The binder, a nanobody, covered a patch of 30S ribosomal protein S16 from Candidatus Amesbacteria made up of strands, neighbouring helices and the tail of the chain shown. All structures and effects on binding described here came from computation, not experiment.

Target sequence: MLTIRLAPTGKKGRIQYRISVVENKSKLTGDPVEVLGFYNPHDKQLQCNQDRLKYWVSKGAVVSSKVKSLCLTS

Starting nanobody: QVQLQESGGGLVQAGGSLRLSCAASGRTSSIIEYGWFRQAPGKEREFVTAIHLIFDTINYADSVKGRFTISRDNAKNTAYLQMNSLKPEDTAVYYCAGLAVKLGVIVTLKDYWGQGTQVTVSS

The two are predicted to dock like this:
């Protein structure tokens, strides 16, 4: 099962996130199917590619609630 | 569009308390963070506190820690600032800020600001 979720990166206290398409059974980090964007809460920066997100949803990917809030809420 | 309106400011004696409200309207479901800022006469606008609605994290400026508390009511689309143990140096115009998702081919963030509410702390 494919999911679209926030993948944490960076140091404790300065965590930022990749918005990543991942295979749910994968236990190893660092190898997403695709990175769709980034969210840095410290710098208030968000970029999320909606076209690629919608493509993967059409392929059956499940979007996490946090990614929905950042990328799909209107 | 998001609109923010502050209320609850006024005149209070040192040591007193006030509670500010920030009512959001418009595309309120797009808001991911509320913040409070203040600007004293002749000074730059400074950060007071913020609440992140996705991660439920709160940050305070050192000058207000232990005295001010931010909270929110999602059903009312309202953020609050409880100000206790007020000091004359807290005198300022207080602004509510909202950080909202802006949808598009590439989704980004946009900030929105209220018009401000005056808080005056007499010595």
């Amino acid at each position: 099962m494919l999911t679209i979720r926030l993948a944490p990166t960076g140091k404790k206290g300065r965590i930022q996130y990749r918005i990543s398409v991942v295979e749910n059974k994968s236990k190893l980090t660092g190898d997403p199917v695709e990175v769709l964007g980034f969210y840095n809460p410290h710098d208030k920066q968000l970029q999320c590619n909606q076209d690629r997100l919608k493509y993967w949803v059409s392929k059956g990917a499940v979007v996490s609630s946090k990614v929905k809030s950042l990328c799909l809420t209107s | 569009q998001v609109q923010l309106q502050e209320s609850g400011g006024g005149l209070v004696q040192a040591g007193g308390s006030l509670r500010l409200s920030c009512a959001a309207s418009g595309r309120t479901s797009s808001i991911i963070e509320y913040g409070w800022f203040r600007q004293a006469p002749g000074k730059e606008r400074e950060f007071v506190t913020a609440i992140h609605l996705i991660f439920d994290t709160i940050n305070y400026a050192d000058s207000v820690k232990g005295r001010f508390t931010i909270s929110r009511d999602n059903a009312k689309n309202t953020a609050y600032l409880q100000m206790n143990s007020l000091k004359p140096e807290d005198t300022a115009v207080y602004y509510c800020a909202g950080l909202a998702v802006k949808l598009g081919v590439i989704v980004t963030l946009k900030d929105y600001w209220g018009q401000g509410t005056q808080v005056t702390v007499s010595s």

Numbering runs sequentially along each chain and follows no antibody scheme. At the start, the nanobody's CDR1 reached target Y39, K44 and the tail, CDR2 lay against Y39 and the helix bearing K66 and L70, and CDR3 ran along the strand from K44 to N49. Each round altered the parent, meaning the best design so far, and every substitution was in the binder.

## Round 1: R27S and V101Y

In CDR1, R27 had grazed target T73, while V101 in CDR3 had rested on L70. Replacing them with serine and tyrosine made the modelled interaction far weaker, and no reliable pose emerged. Tyrosine may have been too bulky beside L70, but the two substitutions could not be separated.

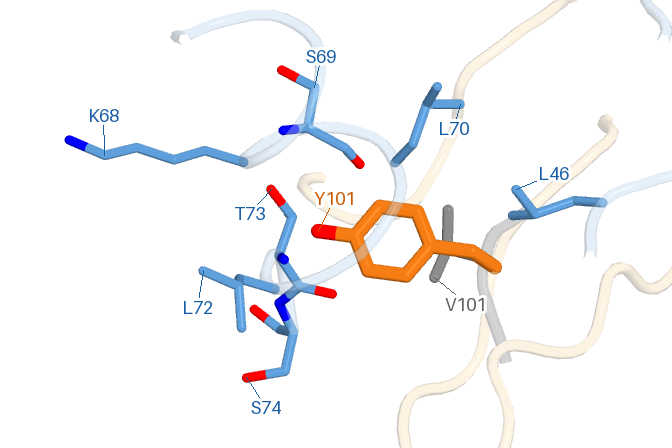
V101Y overlaid on the parent's pose near target L70 and T73, with the old side chain gray, the new one orange and target residues blue. Each close-up shows one of several predicted models, with close polar atoms joined by dashes; some don't hold up in repeat predictions, and the text doesn't count them.

## Round 2: S30T and L103I

S30 in CDR1 had brushed target T73, and L103 in CDR3 had lain loosely beside Q50, C71, T73 and S74. With threonine and isoleucine there, the modelled interaction weakened. Both new side chains leaned on T73, so closer contact with the tail was apparently not enough.

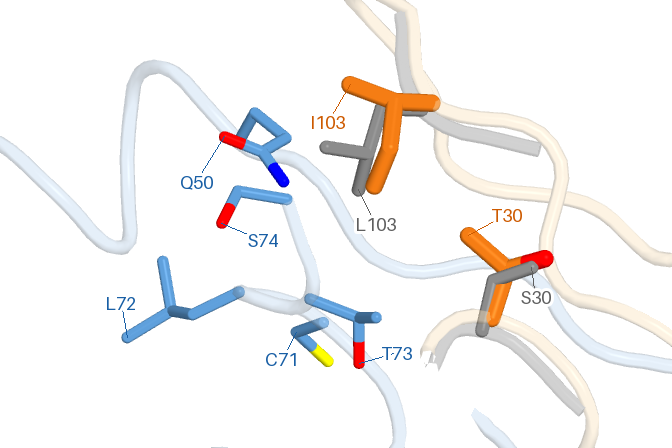
S30T and L103I beside target Q50, C71, T73 and S74.

## Round 3: I54N

I54 in CDR2, which had nestled against target K66, S69 and L70, became asparagine. The modelled interaction weakened sharply, leaving the binder's placement uncertain. A polar amide was probably a poor cover for L70 and the hydrocarbon stem of K66.

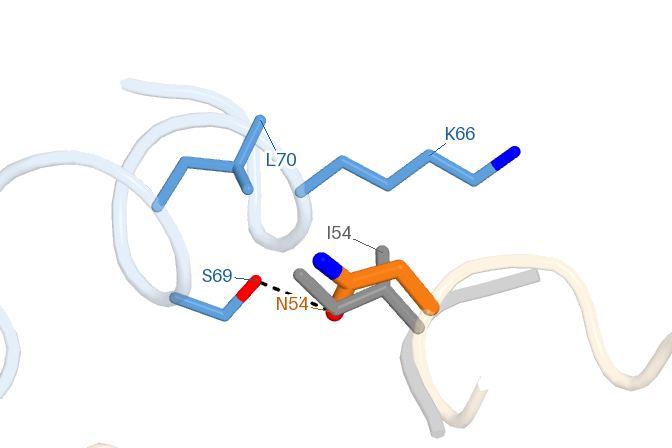
I54N facing target K66, S69 and L70.

## Round 4: I106V

This substitution trimmed a carbon from CDR3's I106, which had spanned target Q47 and N49. The result was a weaker modelled interaction. Valine kept Q47 but lost N49, presumably for lack of reach.

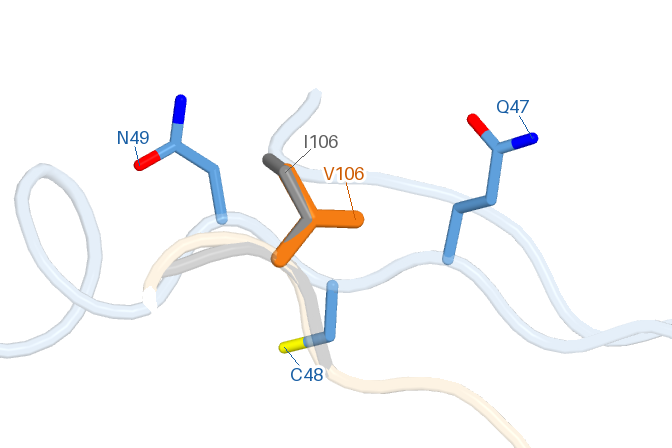
I106V beside target Q47, C48 and N49.

## Round 5: V107P

V107 in CDR3 had formed a backbone hydrogen bond with target C48 and fitted against C48, Q50 and C71. Proline left the modelled interaction much weaker, without a dependable pose. Having no backbone NH, it likely disrupted pairing with the target's strand.

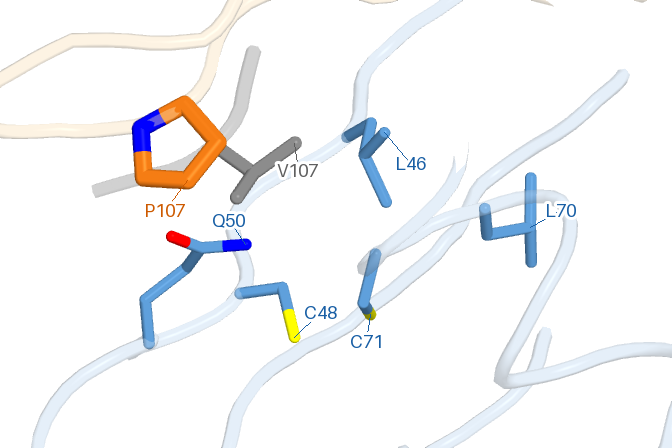
V107P superposed on the parent's pose, near target C48, Q50 and C71.

## Round 6: S29V

Valine replaced S29, a CDR1 residue hydrogen-bonded to the backbone of target S74. The modelled interaction became far weaker and the pose unclear. Loss of the hydroxyl may have mattered, or the branched side chain may have disturbed the loop.

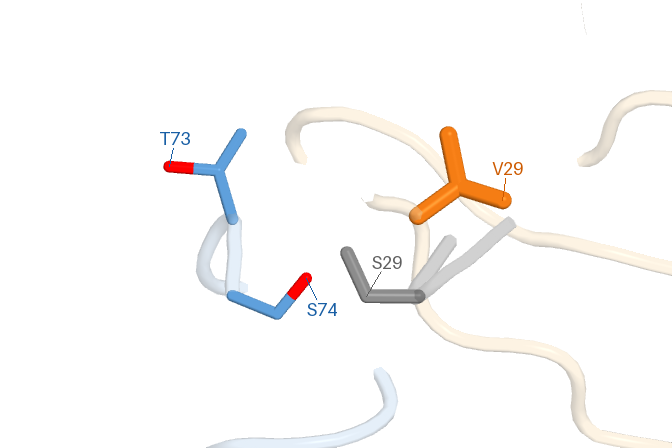
S29V next to target T73 and S74.

## Round 7: F55Y

F55 in CDR2 had sat among target L6, Y17, Y39 and K66. Adding a hydroxyl to its ring greatly weakened the modelled interaction, and the binder could not be placed with confidence. This largely nonpolar site probably offered the hydroxyl neither room nor a partner.

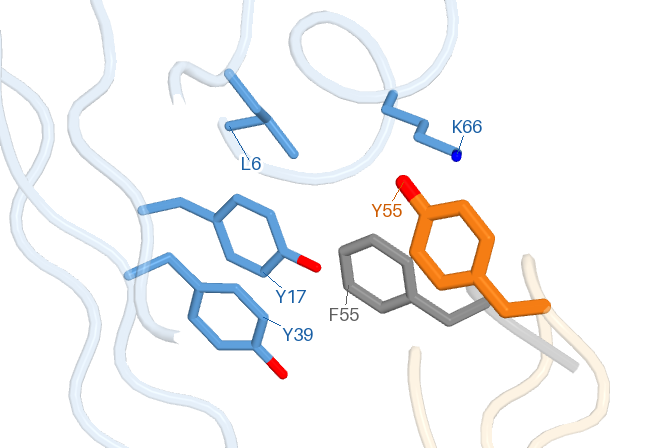
F55Y laid onto the parent's pose among target L6, Y17, Y39 and K66.

## Round 8: I106L

I106, in contact with target Q47 and N49, was exchanged for its isomer leucine. The modelled interaction weakened. Leucine touched Q47 and C48, and binder L103 settled against T73. As with valine, N49 was lost, suggesting that isoleucine's particular shape bridged this stretch best.

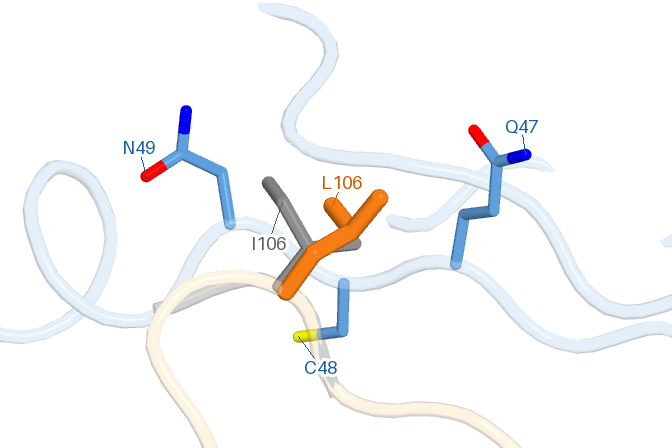
L106 in place of I106, alongside target Q47, C48 and N49.

## Round 9: F55H and L103R

Histidine replaced F55 amid target L6, Y17, Y39 and K66, and arginine replaced L103 at its loose contact with Q50, C71 and the tail. A far weaker modelled interaction followed, with no trustworthy pose. A more polar ring at 55 would fit the tyrosine result, though the arginine could also have been responsible.

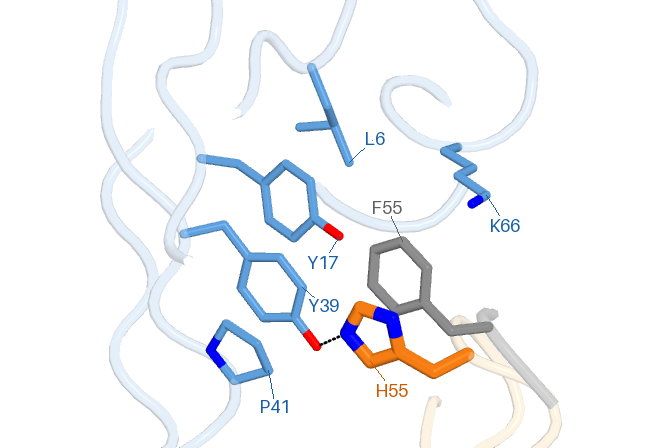
F55H surrounded by target L6, Y17, Y39 and K66.

## Round 10: L103N and V105P

Both substitutions fell in CDR3, where L103 had skimmed target Q50, C71 and the tail, and V105 had shared a backbone hydrogen bond with Q50. The modelled interaction grew stronger, and this variant became the parent.

N103 hydrogen-bonded to the backbone of T73, and binder R27 gained bonds to the T73 and S74 backbone, although V107 lost its packing against C48. P105 kept the bond to Q50, which its carbonyl could still accept. Proline may have stiffened the loop while asparagine satisfied exposed backbone, but neither was tested alone.

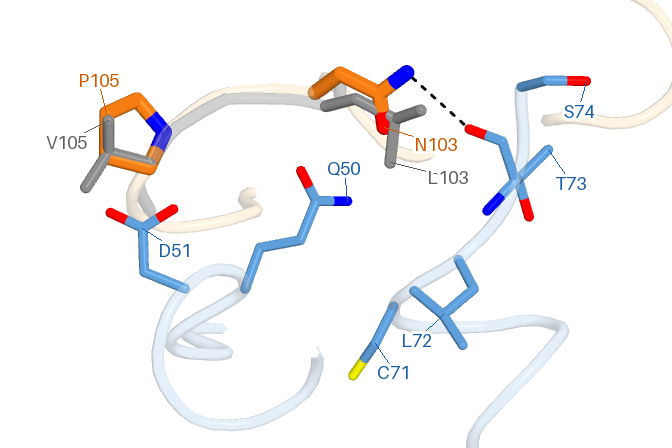
L103N and V105P near target Q50, C71, T73 and S74.

## Round 11: S30E

S30, still only just touching target T73, became glutamate. This weakened the modelled interaction. E30 pressed against T73, while binder R27 lost both backbone bonds to the tail, perhaps because the acid crowded the arginine or drew it away.

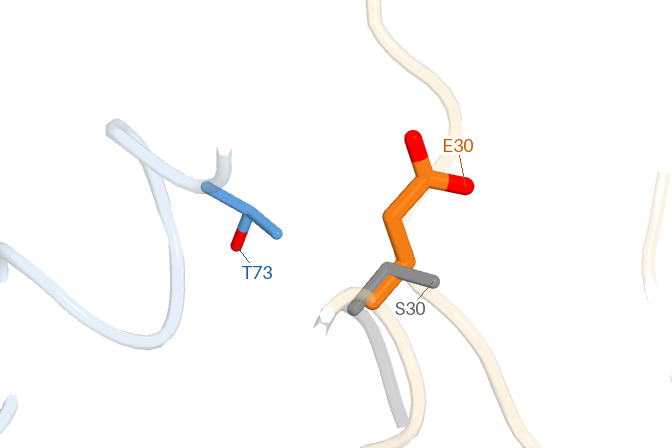
S30E beside target T73.

## Round 12: D111W

D111 in CDR3 had made no lasting contact with the target. Tryptophan there strengthened the modelled interaction and was carried forward. It only grazed target K44, but binder E33 now lay against that lysine and V107 regained its packing with C48. The benefit may have been indirect, through the loop's shape.

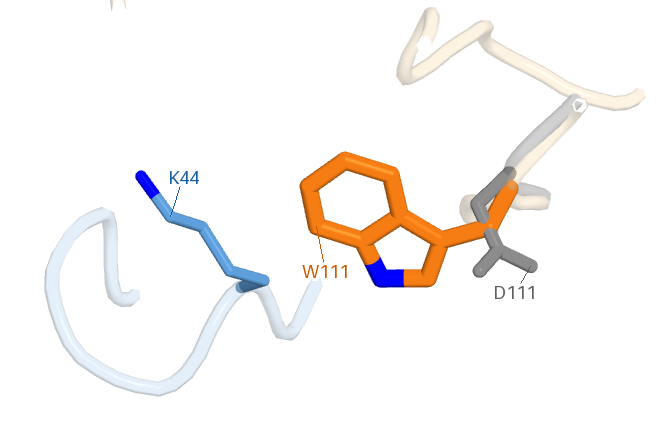
D111W near target K44.

## Round 13: T108Y

Tyrosine replaced CDR3's T108, which had made glancing contact with target L46. The modelled interaction was much weaker. The ring gained no closer contact, although binder V101 and V107 now met L46. The P105 bond to Q50 disappeared, as did the packing of I106 with Q47 and E33 with K44, suggesting that the added bulk shifted CDR3.

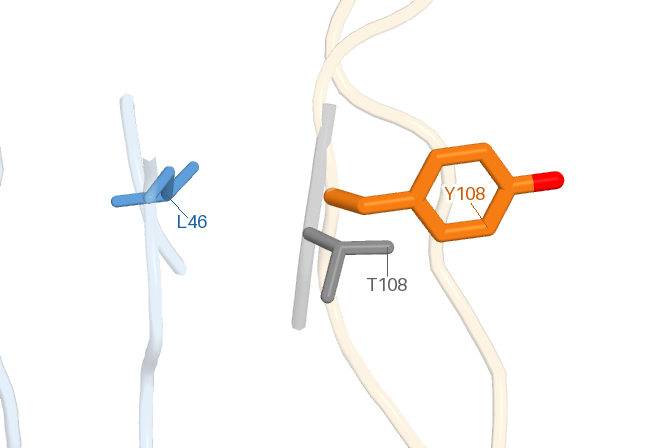
T108Y next to target L46.

## Round 14: I32P

I32 in CDR1 had leaned on target Y39. With proline, the modelled interaction weakened drastically and no convincing pose was found. Proline probably both reduced coverage of the tyrosine and constrained the loop's backbone.

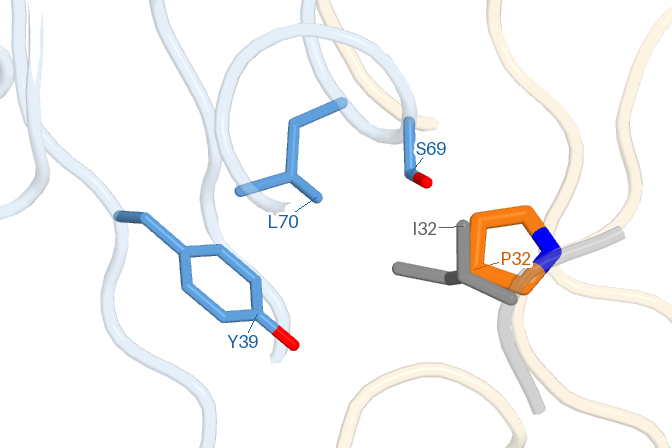
I32P near target Y39, S69 and L70.

## Round 15: V101T

V101, by now touching both target L70 and T73, became the similarly shaped threonine. The modelled interaction strengthened, giving a new parent. T101 kept L70 and hydrogen-bonded to T73, likely suiting a boundary between nonpolar and polar surface. Binder R27 also settled against S74. V107 lost its C48 packing and S29 its bond to S74, so that bond was evidently dispensable here.

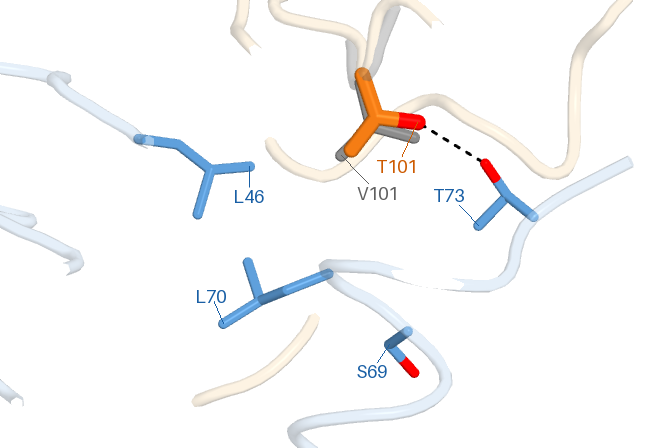
V101T beside target L70 and T73.

## Round 16: L99F

Phenylalanine replaced L99, a CDR3 residue lying against target K44. The modelled interaction came out weaker. F99 still touched K44, now joined by binder W111, but E33 lost its packing there and L109 lost Q45. The larger ring may have displaced its neighbours.

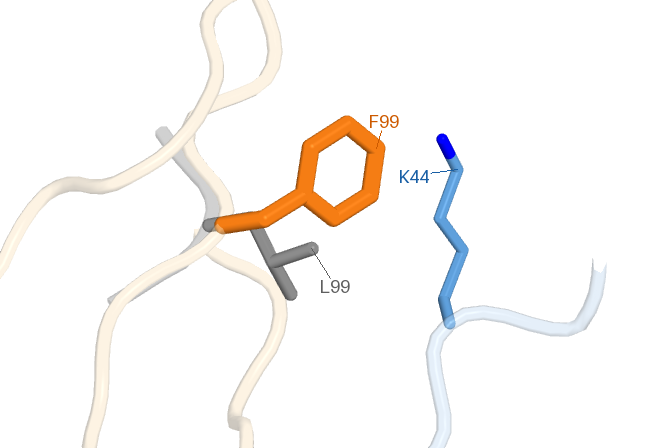
L99F against target K44.

## Round 17: R27K and L99M

R27 had hydrogen-bonded to target T73 and the tail's backbone and rested on S74, while L99 had contacted K44. Lysine and methionine together made the modelled interaction far weaker. M99 held on to K44, as binder W111 now did too, but K27 merely brushed S74. Lysine probably could not reproduce arginine's spread of hydrogen bonds, though methionine may have contributed.

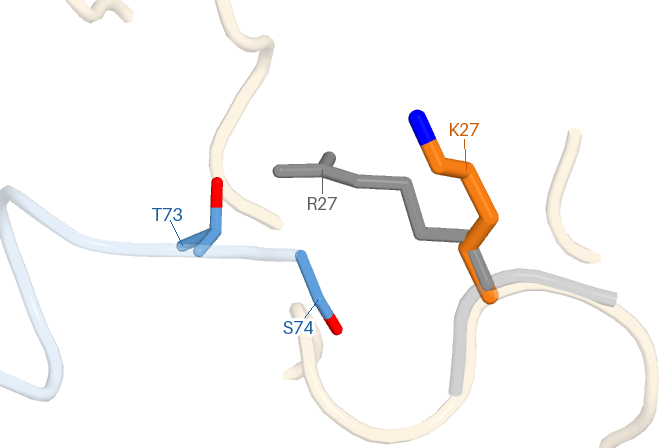
R27K beside target T73 and S74.

## Round 18: R27S

R27, with its bonds to target T73 and S74, was shortened to serine, this time alone. The modelled interaction weakened. S27 made no persistent contact, and the return of binder S29's bond to S74 apparently did not compensate. The loss was milder than in round 17, so the missing arginine bonds may not have explained all of that result.

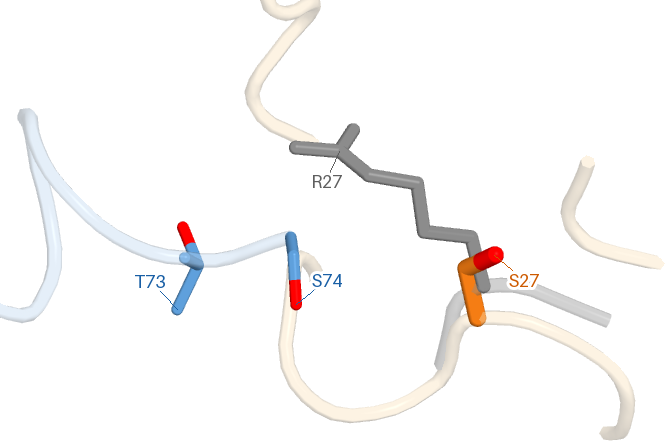
R27S near target T73 and S74.

## Round 19: V107H

Histidine replaced V107, which had paired with the backbone of target C48 and sat against Q50 and C71. The modelled interaction became much weaker. H107 kept the pairing and added hydrogen bonds to Q50 and the C71 backbone, and binder L109 reached Y39, but N103 lost its bond to T73. A larger, polar ring may have fitted poorly despite its new bonds.

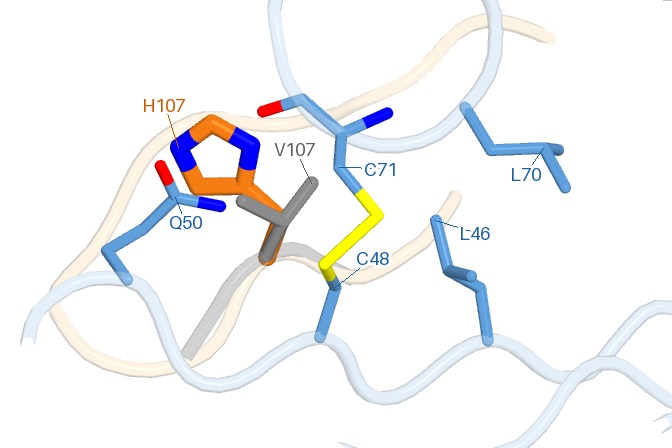
V107H among target C48, Q50 and C71.

## The resulting design

The best design came from round 15 and carried V101T, L103N, V105P and D111W. Its modelled interaction was far stronger than the starting design's, and its interface was predicted with confidence.

Final nanobody: QVQLQESGGGLVQAGGSLRLSCAASGRTSSIIEYGWFRQAPGKEREFVTAIHLIFDTINYADSVKGRFTISRDNAKNTAYLQMNSLKPEDTAVYYCAGLATKNGPIVTLKWYWGQGTQVTVSS

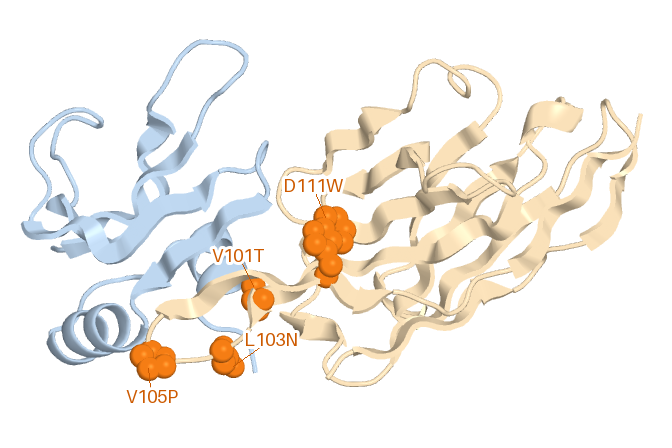
The final complex, with the target pale blue, the binder pale orange and side chains that differ from the start as orange spheres.

## What this target wanted

The predictions favored nonpolar binder residues over the target's hydrophobic surface: F55 among L6, Y17, Y39 and K66, I54 against K66 and L70, and I32 on Y39. Along the target's strand they favored backbone pairing from binder positions 105 and 107, with isoleucine at 106, compact valine at 107 and leucine rather than phenylalanine at 99. Binder E33's salt bridge to K44, H52's bond to Y39 and L109's contact with K44 to L46 persisted but were never tested by substitution.

At the target's tail, hydrogen-bonding side chains were preferred: binder R27, T101 and N103, the last introduced together with P105. Tryptophan at 111 also helped, with little direct contact.

The predictions argued against added polarity at 54 and 55, proline at 32 and 107, valine at 29, glutamate at 30, and bulky rings at 99, 107 and 108. New contacts often failed to pay off when they came at the expense of existing ones.